# Mutations in a minibinder against a Bacillota toxin

The target was a toxin from Bacillota, possibly a single domain of it.

Target sequence: MMAESVLIMNVITDKLRGKYLLRIKTLVSSDINGEHFTMVRTKKNIDFMYEYGLSIEDVKNIILNLSTEDCFSGPENDRDLSYEGWIFKFSPMFENVKLYIKIRVESSEKSVCLSVHEFGKYDEVK

Starting binder: SKKKKLFRDSNGNDYYIDENGKLSVKKGGKESDAEDYLEEFLREQPKISTERIFKALDEVLEEIDREDLSIAQFFQRLVEKIEQ

Predicted structure:
Amino acid sequence: MMAESVLIMNVITDKLRGKYLLRIKTLVSSDINGEHFTMVRTKKNIDFMYEYGLSIEDVKNIILNLSTEDCFSGPENDRDLSYEGWIFKFSPMFENVKLYIKIRVESSEKSVCLSVHEFGKYDEVK
Amino acid sequence: SKKKKLFRDSNGNDYYIDENGKLSVKKGGKESDAEDYLEEFLREQPKISTERIFKALDEVLEEIDREDLSIAQFFQRLVEKIEQ
């Protein structure tokens, strides 16, 4: 018998991921000039955008098209406890490329894209 | 660490809270993230109906629309509602 607790945990996780993905999309779609959504301007994120000719609006559209099936990790605490929020990781397909997207939902009013680049390009699969 | 013990549940899990309000659970000296703790809690309570669990879950999910909970606070609240 598969432990019923494992099946129950899967349902809880799926509902949480769905709930928080809806919040992410709400914040991205309602964002004006970084009020509700920002992307961290790391070299990795900027290199990705440059390589694919993408604007921040393109990144927002990629996030708006995420599904809960794309979510492979979360909820997680930030490793740095000085940061508040819920971390989720996604691996959607974008133009035949698998992406790695890491988002921190800081509050009901703010989300941050911490990572957006090709899946497996860096040592970030942890 | 500066953790305070809050209580022990009927399965022998000890609940702690740190100075930042983060909840953790220990059983047999092993500390777990709140998500892992919930799975172990549910495994040790096989007689709790799934209906009761999912009702509690839906209630907490509605509460987070109105307040910003940490992951630890979410799981603490969920366990509390399951045990009511």
């Amino acid at each position: 018998m598969m432990a019923e607790s494992v099946l129950i945990m899967n349902v809880i996780t799926d509902k949480l991921r769905g709930k928080y993905l809806l919040r992410i999309k709400t914040l991205v779609s309602s964002d004006i000039n970084g009020e509700h959504f920002t992307m961290v301007r790391t070299k990795k994120n900027i290199d990705f955008m440059y390589e694919y000719g993408l604007s921040i609006e393109d990144v927002k559209n990629i996030i708006l098209n995420l599904s809960t099936e794309d979510c492979f990790s979360g909820p997680e605490n930030d490793r740095d406890l000085s940061y508040e929020g819920w971390i989720f990781k996604f691996s959607p397909m974008f133009e035949n490329v698998k992406l790695y997207i890491k988002i921190r939902v800081e509050s009901s009013e703010k989300s941050v894209c911490l990572s957006v680049h090709e899946f497996g390009k860096y040592d970030e699969v942890k | 660490s500066k953790k305070k013990k809050l209580f022990r549940d009927s399965n022998g899990n000890d609940y702690y809270i740190d100075e930042n309000g983060k909840l953790s659970v220990k059983k047999g000296g092993k500390e777990s993230d709140a998500e892992d703790y919930l799975e172990e809690f549910l495994r040790e309570q096989p007689k709790i109906s799934t209906e009761r669990i999912f009702k509690a879950l839906d209630e907490v999910l509605e509460e987070i629309d109105r307040e910003d909970l940490s992951i630890a606070q979410f799981f603490q609240r969920l366990v509390e509602k399951i045990e009511q």

All structures here were predicted, and every verdict on binding was computed from those models rather than measured.

## I64->L

I64->L, in the binder's second helix, was predicted to be beneficial. The isoleucine had rested against target K19 and Y20, with its backbone hydrogen-bonded to target R23. Leucine kept all of this and also reached target W86, while binder L61 picked up target K15. Leucine branches farther from the backbone and suits a helix better, and either property may have helped. This mutant became the incumbent.

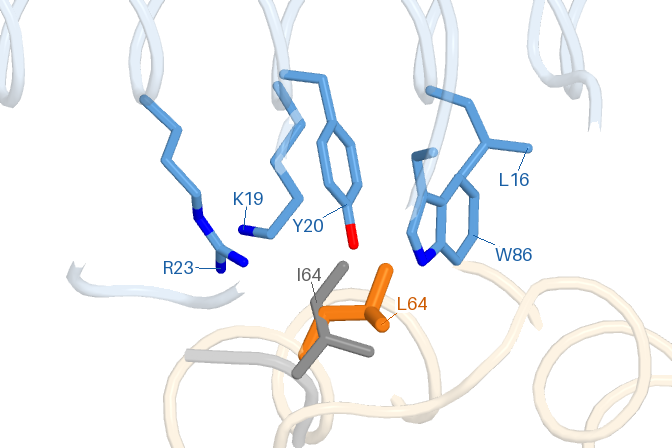
I64->L beside target L16, K19, Y20, R23 and W86, with the old side chain in gray, the new one in orange and target residues in blue. In every panel, a dashed line is a polar contact in that particular model; the discussion ignores those that don't recur across predictions.

## L23->N

The calculation favored L23->N, in the binder's third strand. Neither residue held a steady contact with the target, so local chemistry did not explain the gain. The binder settled differently, bringing its P46 against target M1 and its L78 against target I12, which suggested an indirect effect. N23 was carried forward alongside L64.

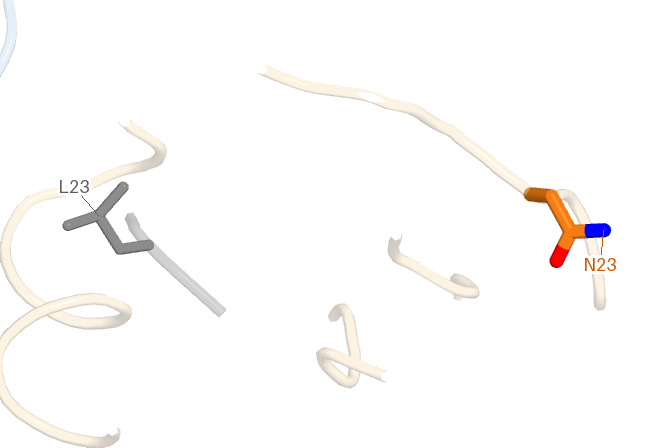
L23->N, with the old binder overlaid on the new pose and no target residue near enough to draw.

## E31->D, E39->K and D58->G

Together, E31->D, E39->K and D58->G were predicted to be neutral. Binder position 31, in the fourth strand, made no lasting contact either way, and K39 in the first helix lay against target M9 as the glutamate had. Glycine in the second helix gave up the salt bridge from D58 to target K15. As the binder moved, its F75 gained target I12, while its L61 and L78 lost target L16 and I12 respectively. The salt bridge seemed dispensable, although compensation could have hidden a cost. The incumbent stayed.

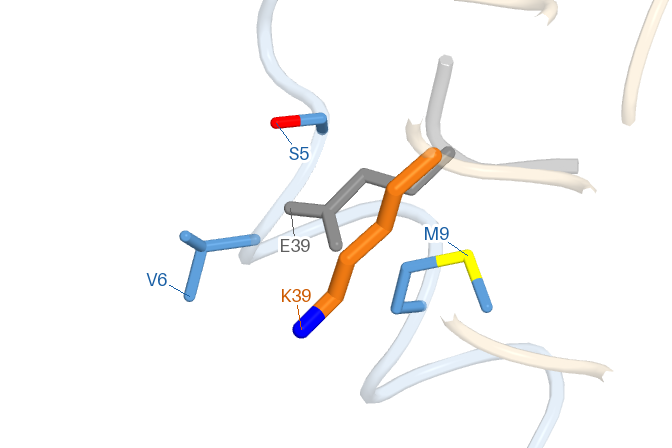
E39->K with target S5, V6 and M9.

## L38->F, P46->I and F74->Y

The mutant combining L38->F, P46->I and F74->Y was expected to be a far weaker binder. In the incumbent, first-helix L38 had touched target M9, loop residue P46 had touched target M1, and third-helix F74 had sat against target L16 and W86. The mutant could not be placed reliably, so there were no new contacts to read. A bulkier ring, a loosened loop or a hydroxyl in a greasy site could each have been responsible. None was kept.

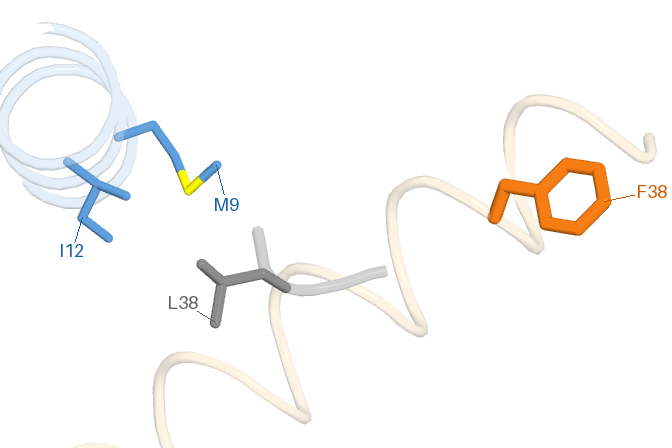
L38->F, with the mutant overlaid on the earlier design's pose, beside target M9 and I12.

## D68->E

D68->E, in the loop between the binder's second and third helices, came out neutral in the calculation. Aspartate had touched target S107 and hydrogen-bonded to the backbone of target S108. The longer glutamate preserved both interactions and also engaged the S108 side chain with a hydrogen bond. Binder L61 meanwhile lost target K15. The extra bond brought no net advantage, and the incumbent was retained.

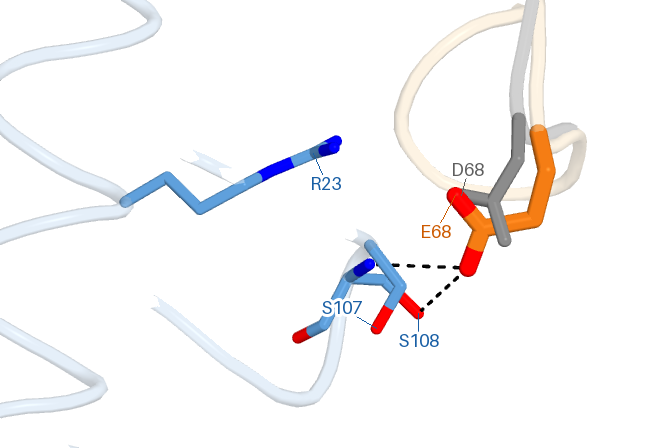
D68->E with target R23, S107 and S108.

## I71->T

I71->T, in the binder's third helix, was predicted to be strongly deleterious. Isoleucine had nestled between the target's P75, E76 and N77 loop and its W86. Threonine stayed with the loop and formed hydrogen bonds to N77, but lost the tryptophan. The binder repositioned: its L42 gained target M9, but its L64 left target K19, and its D68 abandoned target S107 and S108 and approached the like-charged target E84. The likeliest reading was that hydrophobic contact with W86 anchored this end of the interface, and polar bonds could not replace it. I71 stayed.

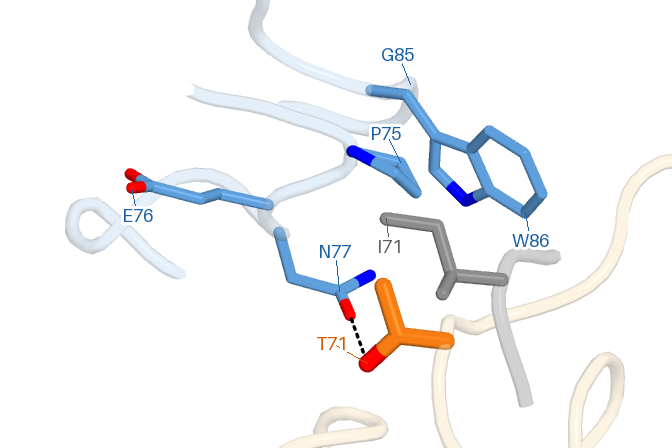
I71->T among target P75, E76, N77, G85 and W86.

## P46->F

P46->F was expected to hurt. The proline, in the loop after the binder's first helix, had touched target M1, whereas phenylalanine found no stable partner. The binder shifted, bringing its E39 against target S5. Proline's restraint on the loop may have mattered more than the contact itself. The mutation was dropped.

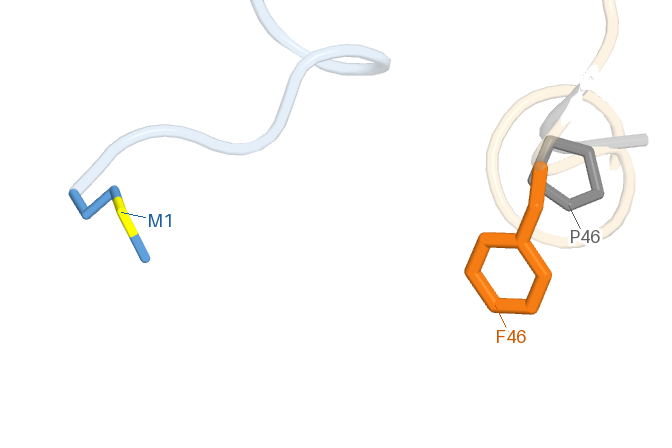
P46->F near target M1.

## K30->E, E35->T and F54->K

The calculation disfavored the combination of K30->E, E35->T and F54->K. Binder position 30, in the fourth strand, stayed clear of the target, and T35 in the first helix only grazed target M9, which glutamate had contacted properly. In the second helix, F54 had covered target I8 and V11, and lysine held neither. In the altered pose, binder T50 also lost target I8, though binder L42 gained target M9. Putting a charge in place of a ring on a hydrophobic patch was the obvious suspect, but it was never tested alone. The incumbent stood.

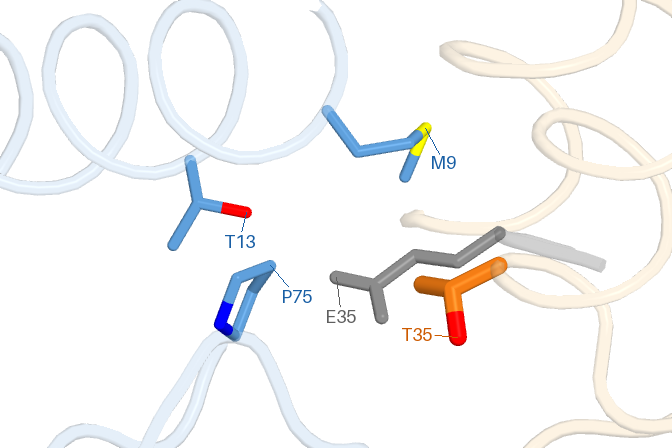
E35->T with target M9, T13 and P75.

## E39->K

On its own, E39->K was predicted to be neutral. Both side chains lay against target M9, although the binder moved and its L78 lost target I12. Indifference to charge reversal suggested that the methionine mainly met the aliphatic stem that glutamate and lysine share. E39 was retained.

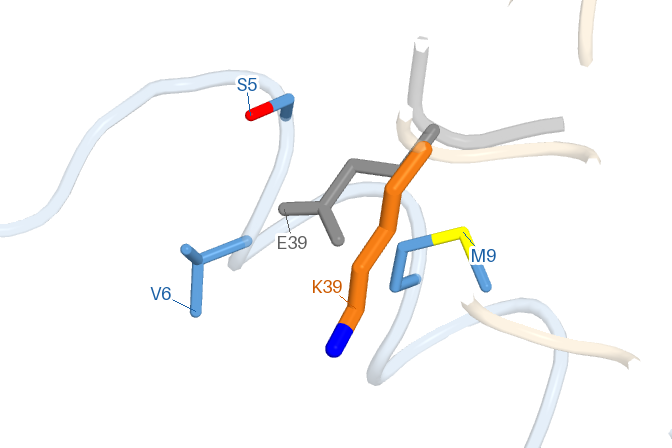
E39->K beside target S5, V6 and M9.

## E31->Q

E31->Q was expected neither to help nor to hurt. Glutamate had no persistent contact, and glutamine merely brushed target M9. With a change in pose, binder F75 gained target I12 and L16, while binder P46 and L78 lost target M1 and I12 respectively. This looked like an even trade, and it showed that the M1 contact could go without a net predicted cost. The incumbent was unchanged.

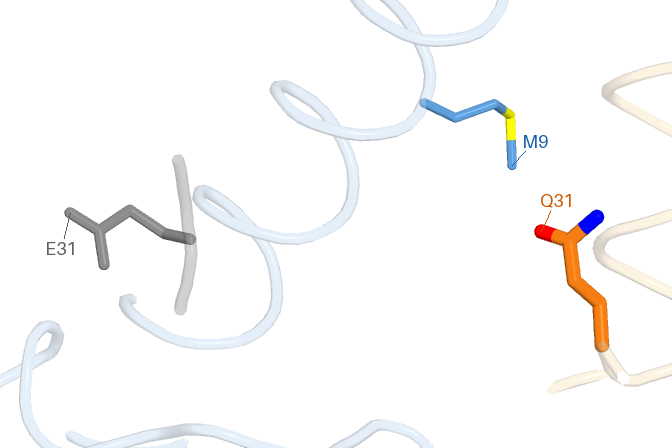
E31->Q near target M9, with the old binder overlaid on the new pose.

## S32->L, D68->E and F75->Y

With S32->L, D68->E and F75->Y, the design was expected to be a much stronger binder. Binder position 32, in the fourth strand, made no steady contact before or after. E68 again added a hydrogen bond to target S108. In the third helix, F75 had skimmed target M9, I12 and L16, while tyrosine held none of them.

The notable gains lay elsewhere. The binder reseated so that its sheet met a target loop, with binder I17 against target N77 and L81 and the backbone of binder G21 hydrogen-bonded to target N77. Binder P46 let go of target M1. The broader footprint plausibly explained the improvement, but no single mutation could be credited, and D68->E alone had been neutral. All three entered the new incumbent.

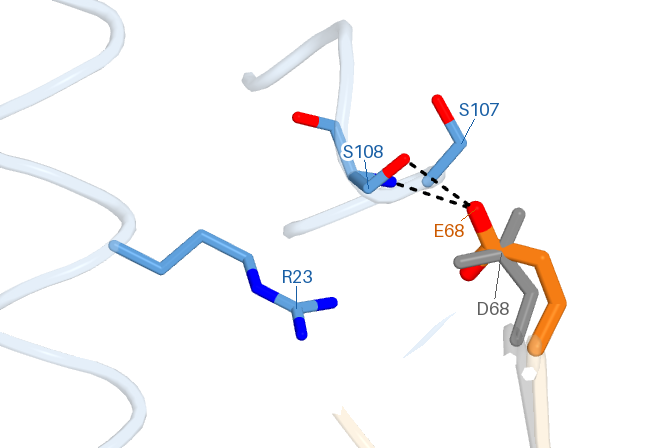
D68->E beside target R23, S107 and S108.

## L38->V, R43->A and L61->I

The set L38->V, R43->A and L61->I was predicted to make little difference. In the binder's first helix, valine still reached target M9, and alanine was as marginal to target S5 as arginine had been. In the second helix, I61 kept its contacts with target K15 and K19 but lost target L16 and the backbone hydrogen bond to K19. Binder E39 and L42 came away from target M9 as binder Y75 moved onto it. The methionine apparently accepted various partners. These mutations were not adopted.

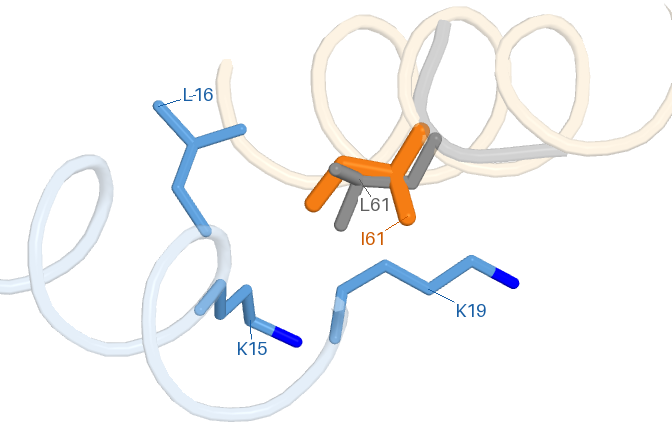
L61->I with target K15, L16 and K19.

## E39->P

E39->P was strongly disfavored by the calculation. In this incumbent, E39 touched target S5 and M9 and hydrogen-bonded to S5; proline retained only M9. Binder L42 lost target M9 and binder G21 lost its bond to target N77, although binder F74 gained target I12. Since lysine had been tolerated in the earlier background, distortion of the first helix by proline, which lacks a backbone amide hydrogen, seemed a better explanation than loss of the acid. E39 stayed.

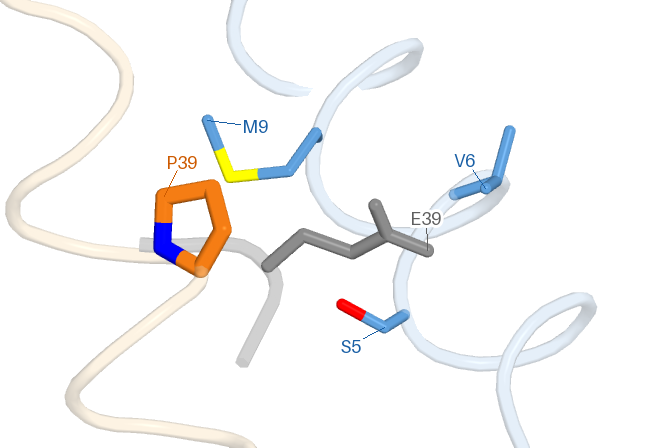
E39->P with target S5, V6 and M9.

## E19->D

The predicted effect of E19->D, in a loop of the binder's sheet, was neutral. Glutamate had grazed target R79 and L81, and the shorter aspartate grazed only R79. Neighboring binder N20 gained a hydrogen bond to that arginine, but these peripheral changes did not displace the incumbent.

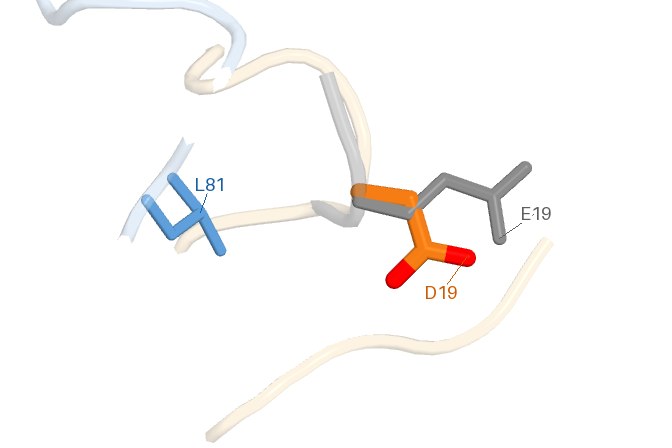
E19->D near target L81.

## E35->M

E35->M was likewise predicted to be neutral. Methionine turned a glancing contact between the binder's first helix and target M9 into a firm one, and binder D65 gained a salt bridge to target R23. Target M9 already had several partners, so another may have added little. The mutation was not kept.

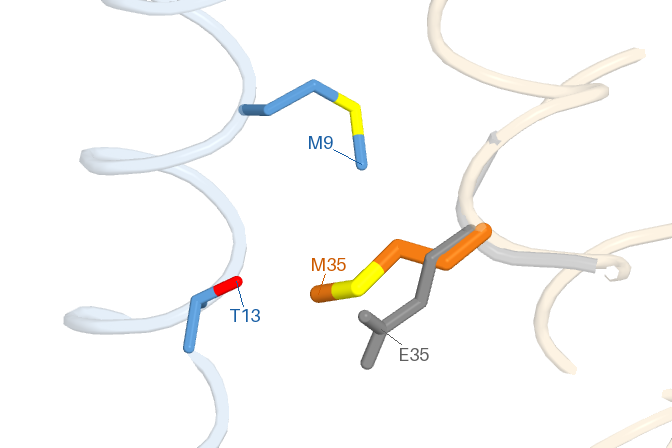
E35->M with target M9 and T13.

## N20->W

The calculation neither favored nor disfavored N20->W. In the binder's loop, asparagine had made only fleeting contact with target D78 and R79, while tryptophan lay against R79. Aromatic rings often pair well with arginine, but at this edge the contact brought no evident benefit, and N20 remained.

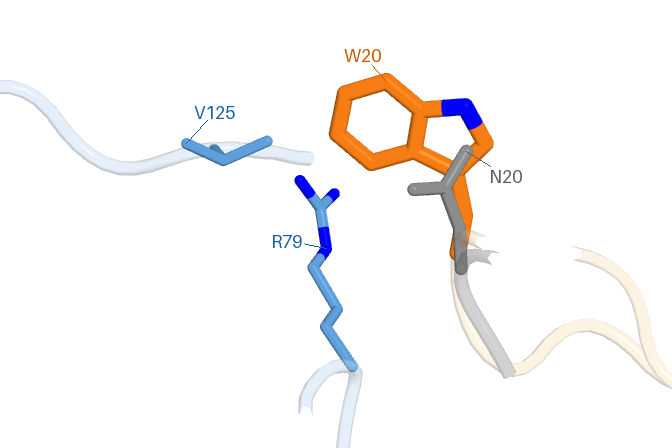
N20->W with target R79 and V125.

## The resulting design and what the target wants

The best design carried I64->L, L23->N, S32->L, D68->E and F75->Y. It had a confidently modelled interface and was predicted to bind far better than the start.

Final binder: SKKKKLFRDSNGNDYYIDENGKNSVKKGGKELDAEDYLEEFLREQPKISTERIFKALDEVLEELDREELSIAQFYQRLVEKIEQ

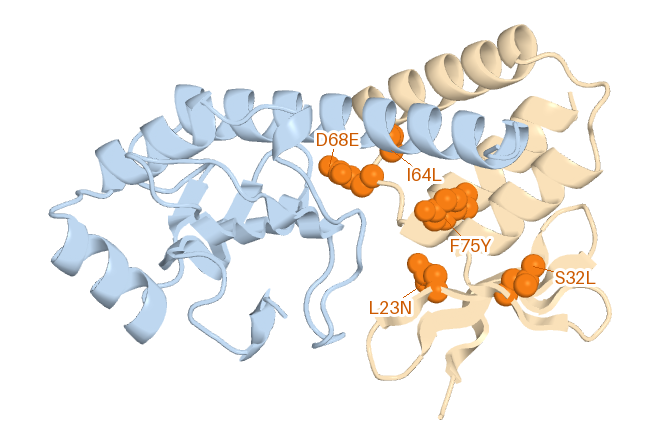
The whole final complex, with the target in pale blue, the binder in pale orange and side chains differing from the start as orange spheres.

The predictions favored hydrophobic cover for the target's helical face: binder L38 and L42 at target M9, binder L42, T50, I53 and F54 around target I8 and V11, and binder L57, L61 and L78 along target I12 to L16. Target W86 was met by binder I71 and F74, and the clearest side-chain preference was for nonpolar isoleucine over threonine at 71. Leucine was preferred to isoleucine at binder position 64, beside target Y20.

Polar groups surrounded this core. Binder D58 and D65 paired with target K15 and K19, either acid at binder position 68 served target S108, and the backbones of binder L64 and L69 bonded to target R23 and W86. The largest predicted gain came as the sheet engaged the target's loop, leaving binder I17 against target N77 and L81, and binder G21 and N23 hydrogen-bonded to target N77.

The calculations argued against threonine at binder position 71, proline at 39 and phenylalanine in place of P46. Lysine at 54 and the combination of F38, I46 and Y74 also looked worth avoiding, though only on evidence from grouped mutations. Extra contacts at target M9 or R79 offered little predicted return.